The target is the bleomycin resistance protein from Actinomycetes.

Target sequence: MDEEAIPVLRVADAAAAVRWYARLGFAAQWEHRFEPGLPAFVEVARGRVRLFLSEHAGDARPDTLVYLRVTDVDAVAAEFGVRVGEVPWAREVELRDPDGNRLRVGTPSG

Starting nanobody, with each chain numbered sequentially: EVQLVESGGGLVKPGGSLRLSCAASGFQGKFLGMAWFRQAPGKEREFVSAIFWTRFTYYADSVKGRFTISRDNAKNSLYLQMNSLRAEDTAVYYCARAQEPEDDPEGDNTYYWGQGTLVTVSS

Predicted structure:
């Protein structure tokens, strides 16, 4: 197995977060909850890119920034109705999920 | 092979204490955490306590303040310290660990279970 880094994002409601990340092309892979009423922990994936979404207090901090390198940032911009910004080596948008986590999404120029 | 083996059950008087242990082996990777459940005769299995992989702990209201879950990562062991025991705590206690998605191709949220250890609280 190749090594990987999987960001853990704090969310208040994993089901709502899954629906939001679906707009970025992520699909839920599995969910765990020890008992009804206890916090959920969910993996979402877009191709080989994975994120964990955690309702557990103290697991991840709110307001986390993740840079997501994608092949088509224009599709993301269209979905969210935002303009693409440019830097010398990338075209980017920045999104906030419902919990305030920031997704900076970019396509390299070149 | 995946194994969870509970120990430490027994007969104790009300107000007494017991410490349950669960030795875990054969698991690939760390994931999600572990829990204690219990089942009294004629009742459904109920949640007692859990410890998440980041060490955050959870307790059922009925045991909060009396039971303490803990974990020894070096020994791959889970513990439940039970104080101020009451007759209603009488049950078979089960150690549980959530299956990882690789071990559960159906993607369901299921557990590996131990065989259980009996705790009897009686005068």
């Amino acid at each position: 197995m190749d090594e990987e880094a999987i960001p853990v994002l704090r969310v208040a409601d994993a089901a709502a977060a899954v629906r939001w990340y679906a707009r970025l092309g992520f699909a839920a892979q599995w969910e765990h909850r020890f008992e009804p009423g206890l916090p959920a922990f969910v993996e979402v994936a877009r191709g080989r890119v994975r994120l964990f979404l955690s309702e557990h207090a103290g697991d991840a901090r709110p307001d986390t920034l993740v840079y997501l390198r994608v092949t088509d940032v224009d599709a993301v911009a269209a979905e969210f109705g935002v303009r693409v910004g440019e830097v010398p080596w990338a075209r980017e948008v920045e999104l906030r999920d419902p919990d305030g986590n920031r997704l900076r999404v970019g396509t390299p120029s070149g | 092979e995946v194994q969870l083996v509970e120990s430490g059950g027994g007969l104790v008087k009300p107000g007494g204490s017991l410490r349950l242990s669960c030795a875990a082996s054969g698991f690939q990777g760390k994931f999600l955490g572990m829990a204690w459940f219990r089942q009294a005769p004629g009742k459904e299995r109920e949640f007692v306590s859990a410890i998440f992989w980041t060490r955050f702990t959870y307790y059922a209201d009925s045991v909060k303040g009396r039971f303490t879950i803990s974990r020894d990562n070096a020994k791959n062991s889970l513990y439940l310290q039970m104080n101020s025991l009451r007759a209603e705590d009488t049950a078979v206690y089960y150690c549980a660990r959530a299956q990882e998605p690789e071990d559960d191709p159906e993607g369901d949220n299921t557990y590996y279970w131990g065989q259980g250890t009996l705790v009897t609280v009686s005068s």

Every structure and effect described here is predicted, with no binding measurements behind it.

The first candidate makes Y58F in CDR2 and N109D in CDR3, and is disfavored by the calculation. In the starting design, binder Y58 rests against target L38, P39 and H56 and hydrogen-bonds to that histidine, while binder N109 has no stable contact. Phenylalanine lacks the hydroxyl and aspartate adds a charge, but the variant cannot be placed reliably on the target, so the cause is unclear. The start remains the running best.

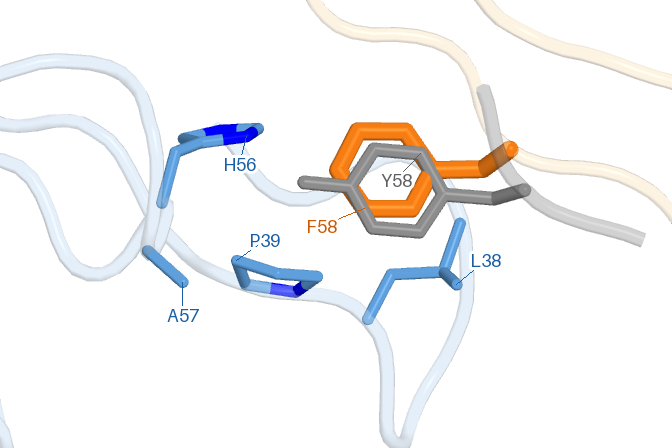
Y58F beside target L38, P39, H56 and A57, with the old side chain gray, the new one orange and target residues blue. In every panel, a dashed line is a polar contact in that particular model; only those that persist from model to model count as bonds in the text.

Pairing L32I in CDR1 with F52D in CDR2 leaves predicted binding about the same. Isoleucine keeps the leucine's contact with target W30 but misses H32. Aspartate gives up the ring's packing against target F34 and F41 and adds a hydrogen bond to H56. Binder W53 and T54 make new contacts along the target's H56 to D59 loop, which may compensate. Neither substitution is kept.

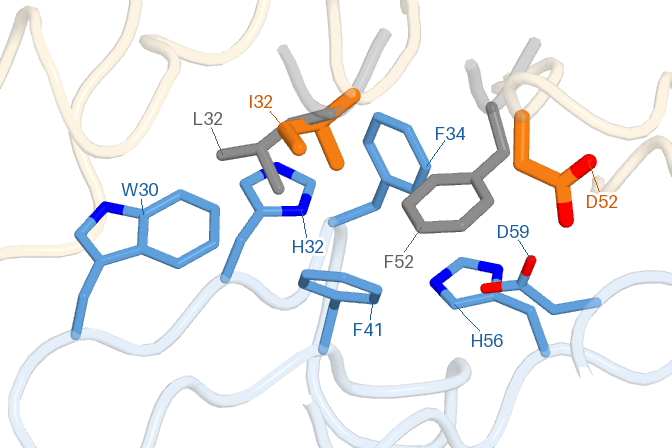
F52D and L32I with target W30, H32, F34, F41, H56 and D59.

K30R in CDR1 with F56S in CDR2 is predicted to strengthen binding. The lysine has no consistent partner, whereas arginine reaches target F52, albeit near the like charge of target R50. Serine replaces the phenylalanine's packing against target A57 with a hydrogen bond to its backbone, a natural role for a small polar residue beside a loop. Either change could be responsible, and both enter the running best.

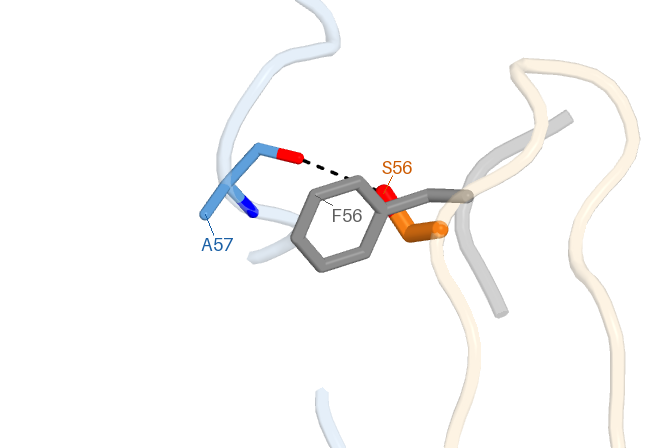
F56S next to target A57.

A large predicted loss follows from G33W in CDR1 plus Y111F in CDR3. Binder G33 only grazes target F34, and binder Y111 hydrogen-bonds to that residue's backbone. Tryptophan may be too bulky for a glycine site, and phenylalanine cannot make the bond, but there is no trustworthy model of this complex to check either idea against. Both are dropped.

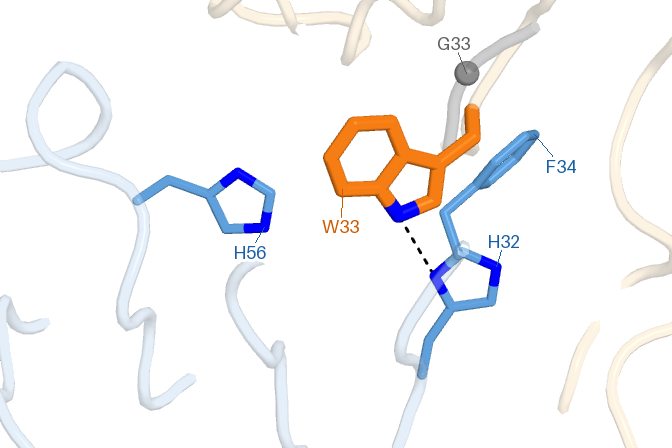
G33W near target H32, F34 and H56.

Two CDR3 substitutions, A98V and N109P, are strongly favored by the calculation. Valine keeps the alanine's contact with target H32, and proline lies against target E31 and H32, where asparagine had no lasting contact. Binder Y111 moves its hydrogen bond from the target F34 backbone to H32, and binder A35 gains contact with target F34. Better coverage of this strand, perhaps with a stiffer CDR3, is a plausible reason. The pair is carried forward.

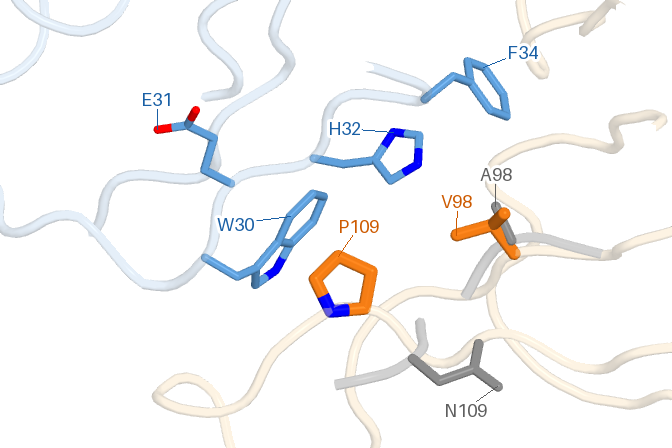
N109P and A98V with target W30, E31, H32 and F34, the old binder laid onto the new pose.

M34G in CDR1 together with F52R is computed to be unfavorable. Arginine keeps contact with target F34 and H56, loses F41, and adds a hydrogen bond to H56 and a salt bridge to D59. Binder L32 and T54 lose their packing against target H32 and D59, respectively. Binder position 34 hardly meets the target either way, but it usually points into the nanobody core, so glycine may undermine CDR1. The running best stands.

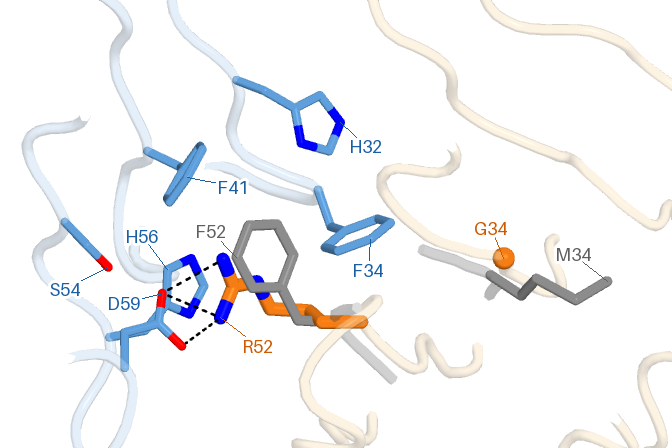
F52R and M34G among target H32, F34, F41, S54, H56 and D59.

The next candidate combines F52R and W53F in CDR2 with E100V and Y111D in CDR3, for a predicted gain. Here arginine hydrogen-bonds to target H32 and lies against F34 and F41, rings that can suit its flat, cationic end. Binder F53 touches target F41 and F52, where tryptophan reached only F41. Binder V100 still meets target W30 but removes a negative charge near target E43, which now forms a salt bridge with binder R30. Aspartate largely gives up the tyrosine's hold on target H32. Improved charge pairing may contribute, though no substitution is isolated. All four join the running best.

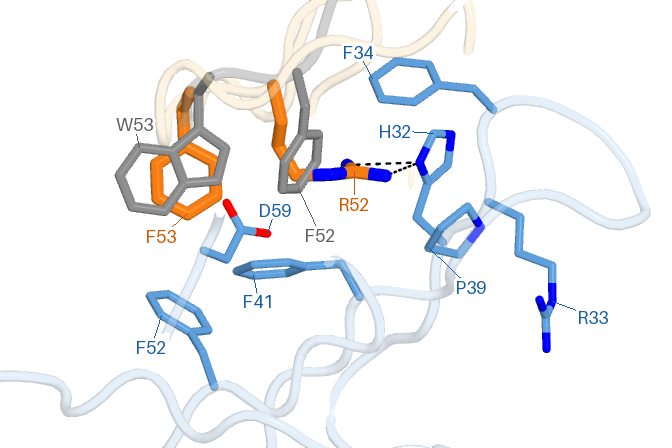
F52R and W53F with target H32, R33, F34, P39, F41, F52 and D59.

F53G, S56T and Y58D in CDR2, with G107P in CDR3, are predicted to weaken binding greatly. Glycine loses the packing against target F41 and F52. Aspartate hydrogen-bonds to target H56 but no longer covers F34, L38 and P39. Threonine keeps the serine's contacts, and binder position 107 stays marginal. The binder shifts, and its T54 parts from target F41 and D59. Stripping two rings from a hydrophobic surface is the likely cost, and nothing is retained.

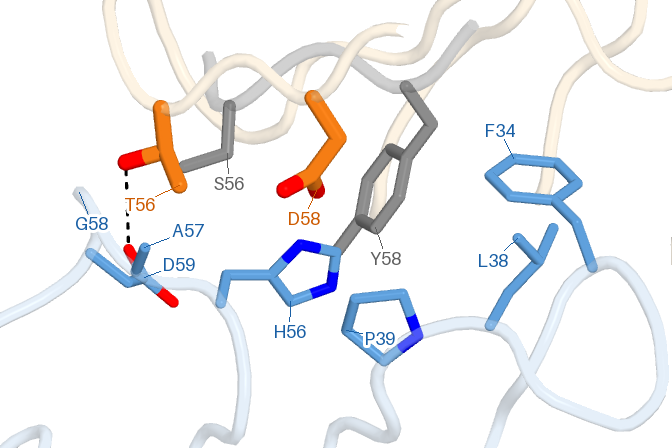
Y58D and S56T with target F34, L38, P39 and H56 through D59.

M34G with G107L is strongly disfavored by the calculation. The methionine and glycine only brush target F34 and W30, respectively, and their replacements make no stable contact. The larger changes are indirect: binder P109 leaves target W30 and H32, and binder T54 loses packing against target D59. This suggests disturbed loop support or shape, and the candidate is set aside.

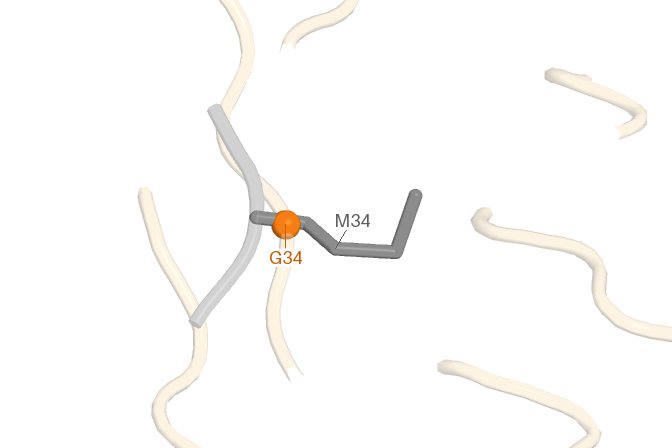
M34G, with no target residue close enough to be drawn.

For T54K in CDR2 and E106I in CDR3, the result is a large predicted loss. Binder T54 sits against target F41 and D59 and hydrogen-bonds to the latter, while binder E106 only skims target Q29. Lysine might seem a good partner for an aspartate, yet it could be too long for this site. No dependable binding geometry emerges to test that, and the running best is unchanged.

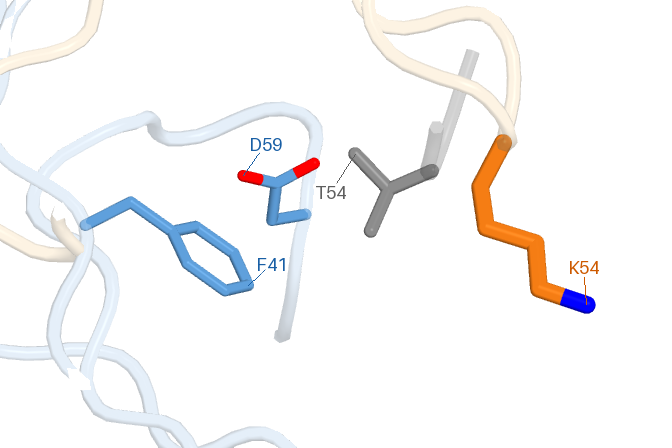
T54K near target F41 and D59, the variant laid onto the earlier design's pose.

R52W plus Y58L is computed to be highly unfavorable. Tryptophan contacts target H32, F34, F41 and H56 but lacks the arginine's hydrogen bond to H32. Leucine holds target L38 and P39 while losing F34 and H56. Other contacts rearrange, with binder T54 leaving target F41, so the bulky indole may be displacing its neighbors. Neither change is adopted.

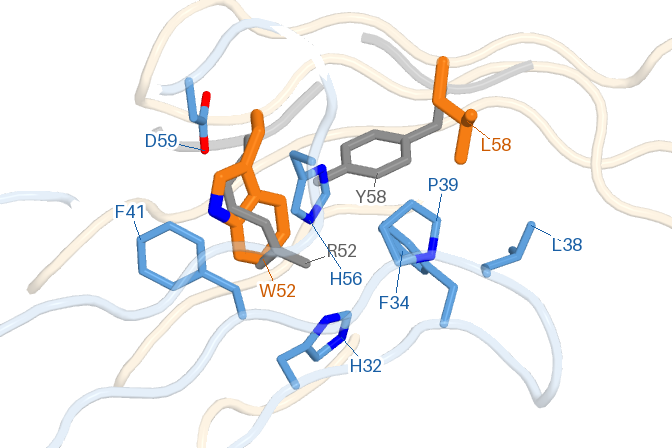
R52W and Y58L with target H32, F34, L38, P39, F41, H56 and D59.

Combining Y58L with G107L is computed to be roughly neutral. Leucine at binder position 58 covers target L38, P39 and H56, though not F34, while binder L107 has no steady partner. Binder F47 and R52 gain hydrogen bonds involving backbone at target E35 and H32, respectively. Tolerance of this pair points to R52W and M34G as the likelier causes of the earlier losses with these leucines. The running best stays.

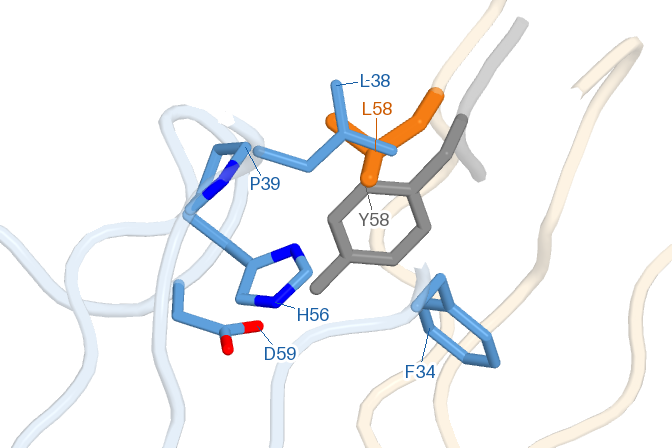
Y58L beside target F34, L38, P39, H56 and D59.

L32I with the CDR3 substitution T110I brings no appreciable predicted change. Isoleucine meets target W30 just as leucine does, and binder position 110 has no stable contact before or after. Either aliphatic isomer seems adequate against the tryptophan ring. The pair is not carried forward.

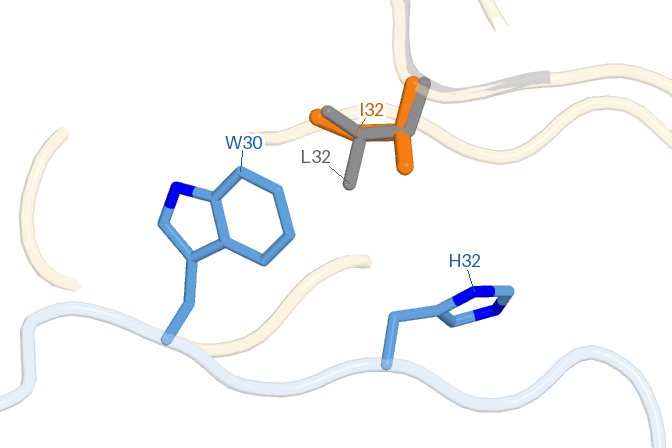
L32I with target W30 and H32.

R30T, T54R, S56Y and V98L, spread over all three CDRs, are predicted to weaken binding sharply. In the running best, binder R30 pairs with target E43, binder T54 and S56 both hydrogen-bond to target D59, and binder V98 touches target H32. Threonine cannot form the salt bridge, and the other replacements are larger and may crowd the interface. The modelled placement is too uncertain to tell these effects apart, and all are discarded.

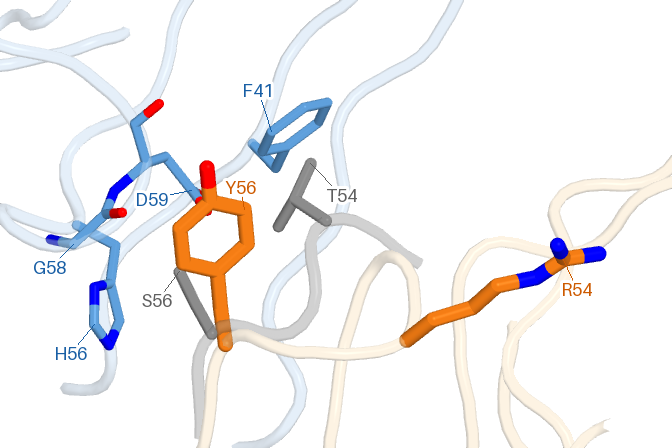
S56Y and T54R near target F41, H56, G58 and D59, the variant laid onto the earlier design's pose.

A candidate carrying M34E, R52W, E106T and P109A is heavily disfavored by the calculation. Tryptophan again trades the hydrogen bond to target H32 for broader packing, and binder T54 again loses target F41. Alanine keeps the proline's contact with target H32 but not W30. Binder positions 34 and 106 remain peripheral, although glutamate at 34 may bury a charge in the fold. With several possible culprits, none is singled out, and none is kept.

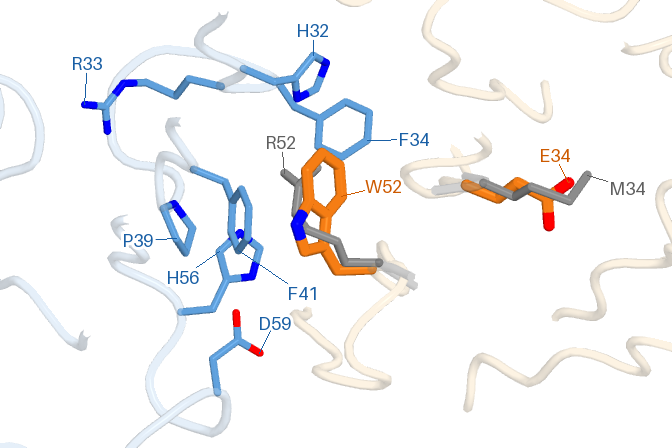
R52W and M34E with target H32, R33, F34, P39, F41, H56 and D59.

With A35I in CDR1 and I51V in CDR2, predicted binding is essentially level. Isoleucine contacts target F34 as alanine does, and binder position 51 scarcely reaches that ring in either form. There appears to be room for more bulk at binder position 35 but no evident reward, so the running best holds.

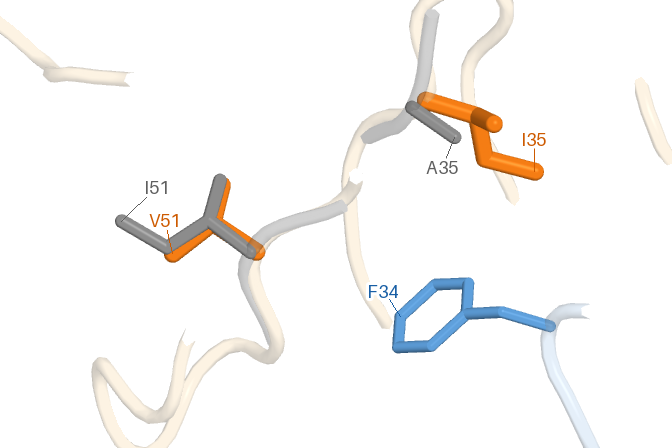
A35I and I51V around target F34.

L32F, I51W, V98E and D111P together give a large predicted loss. Phenylalanine preserves the contact with target W30, and glutamate keeps target H32 while adding a hydrogen bond to it and a contact with F34. Binder positions 51 and 111 have little or no contact throughout. These local contacts do not explain the result. Elsewhere, binder T54, T57 and Y58 lose interactions with target D59, H56 and L38, respectively, perhaps because tryptophan at the normally inward-facing position 51 distorts CDR2. The candidate is rejected.

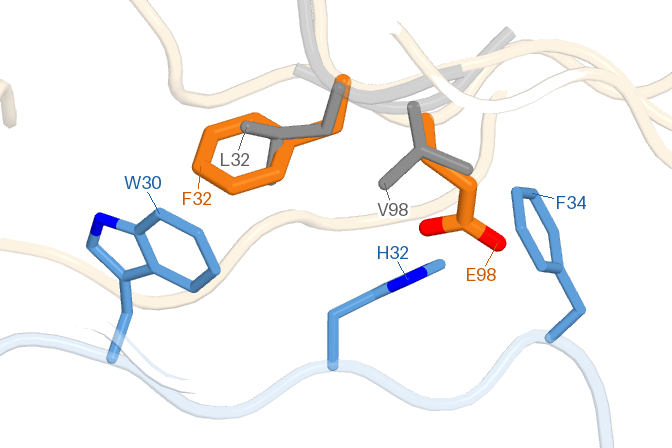
V98E and L32F with target W30, H32 and F34.

The best design overall carries K30R, F52R, W53F, F56S, A98V, E100V, N109P and Y111D. It is strongly favored over the start by the calculation, and its interface is modelled with confidence.

Final sequence: EVQLVESGGGLVKPGGSLRLSCAASGFQGRFLGMAWFRQAPGKEREFVSAIRFTRSTYYADSVKGRFTISRDNAKNSLYLQMNSLRAEDTAVYYCARVQVPEDDPEGDPTDYWGQGTLVTVSS

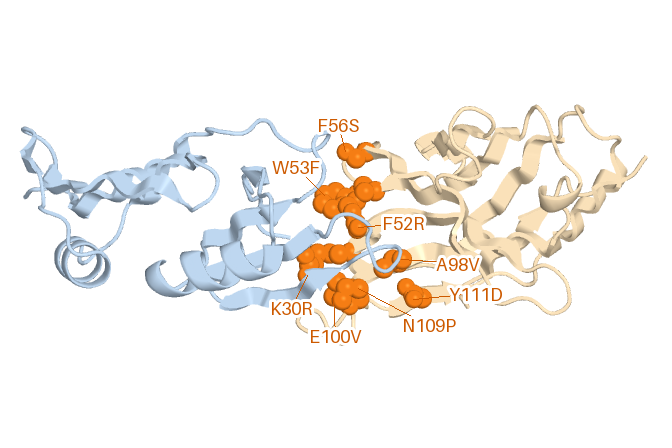
The whole final complex, with the target pale blue, the binder pale orange and side chains that differ from the start as orange spheres.

The predictions favor a binder that covers this target's exposed rings and places polar partners around them. Target F34 is surrounded by binder A35, F47, A50, R52 and Y58. At binder position 52, arginine in the favored combination supplies both packing and a hydrogen bond to target H32, while phenylalanine at 53 spans target F41 and F52. Binder position 58 appears to need hydrophobic surface for target L38 and P39, with leucine able to replace tyrosine in one setting. The target's W30 to H32 strand suits compact nonpolar residues: binder leucine or isoleucine at 32, valines at 98 and 100, and proline at 109. The target's acidic groups are met by binder R30, which pairs with target E43, and by the small hydroxyl residues at binder 54 and 56, which hydrogen-bond to target D59.

What to avoid is inferred from combined substitutions. The predictions disfavor candidates with tryptophan at binder 33, 51 or 52, long basic residues at 54, glycine at 53 with aspartate at 58, or glycine or glutamate in place of binder M34. They lean toward keeping negative charge away from target E43 and preserving the residues that probably support the binder's loops, even where those hardly touch the target.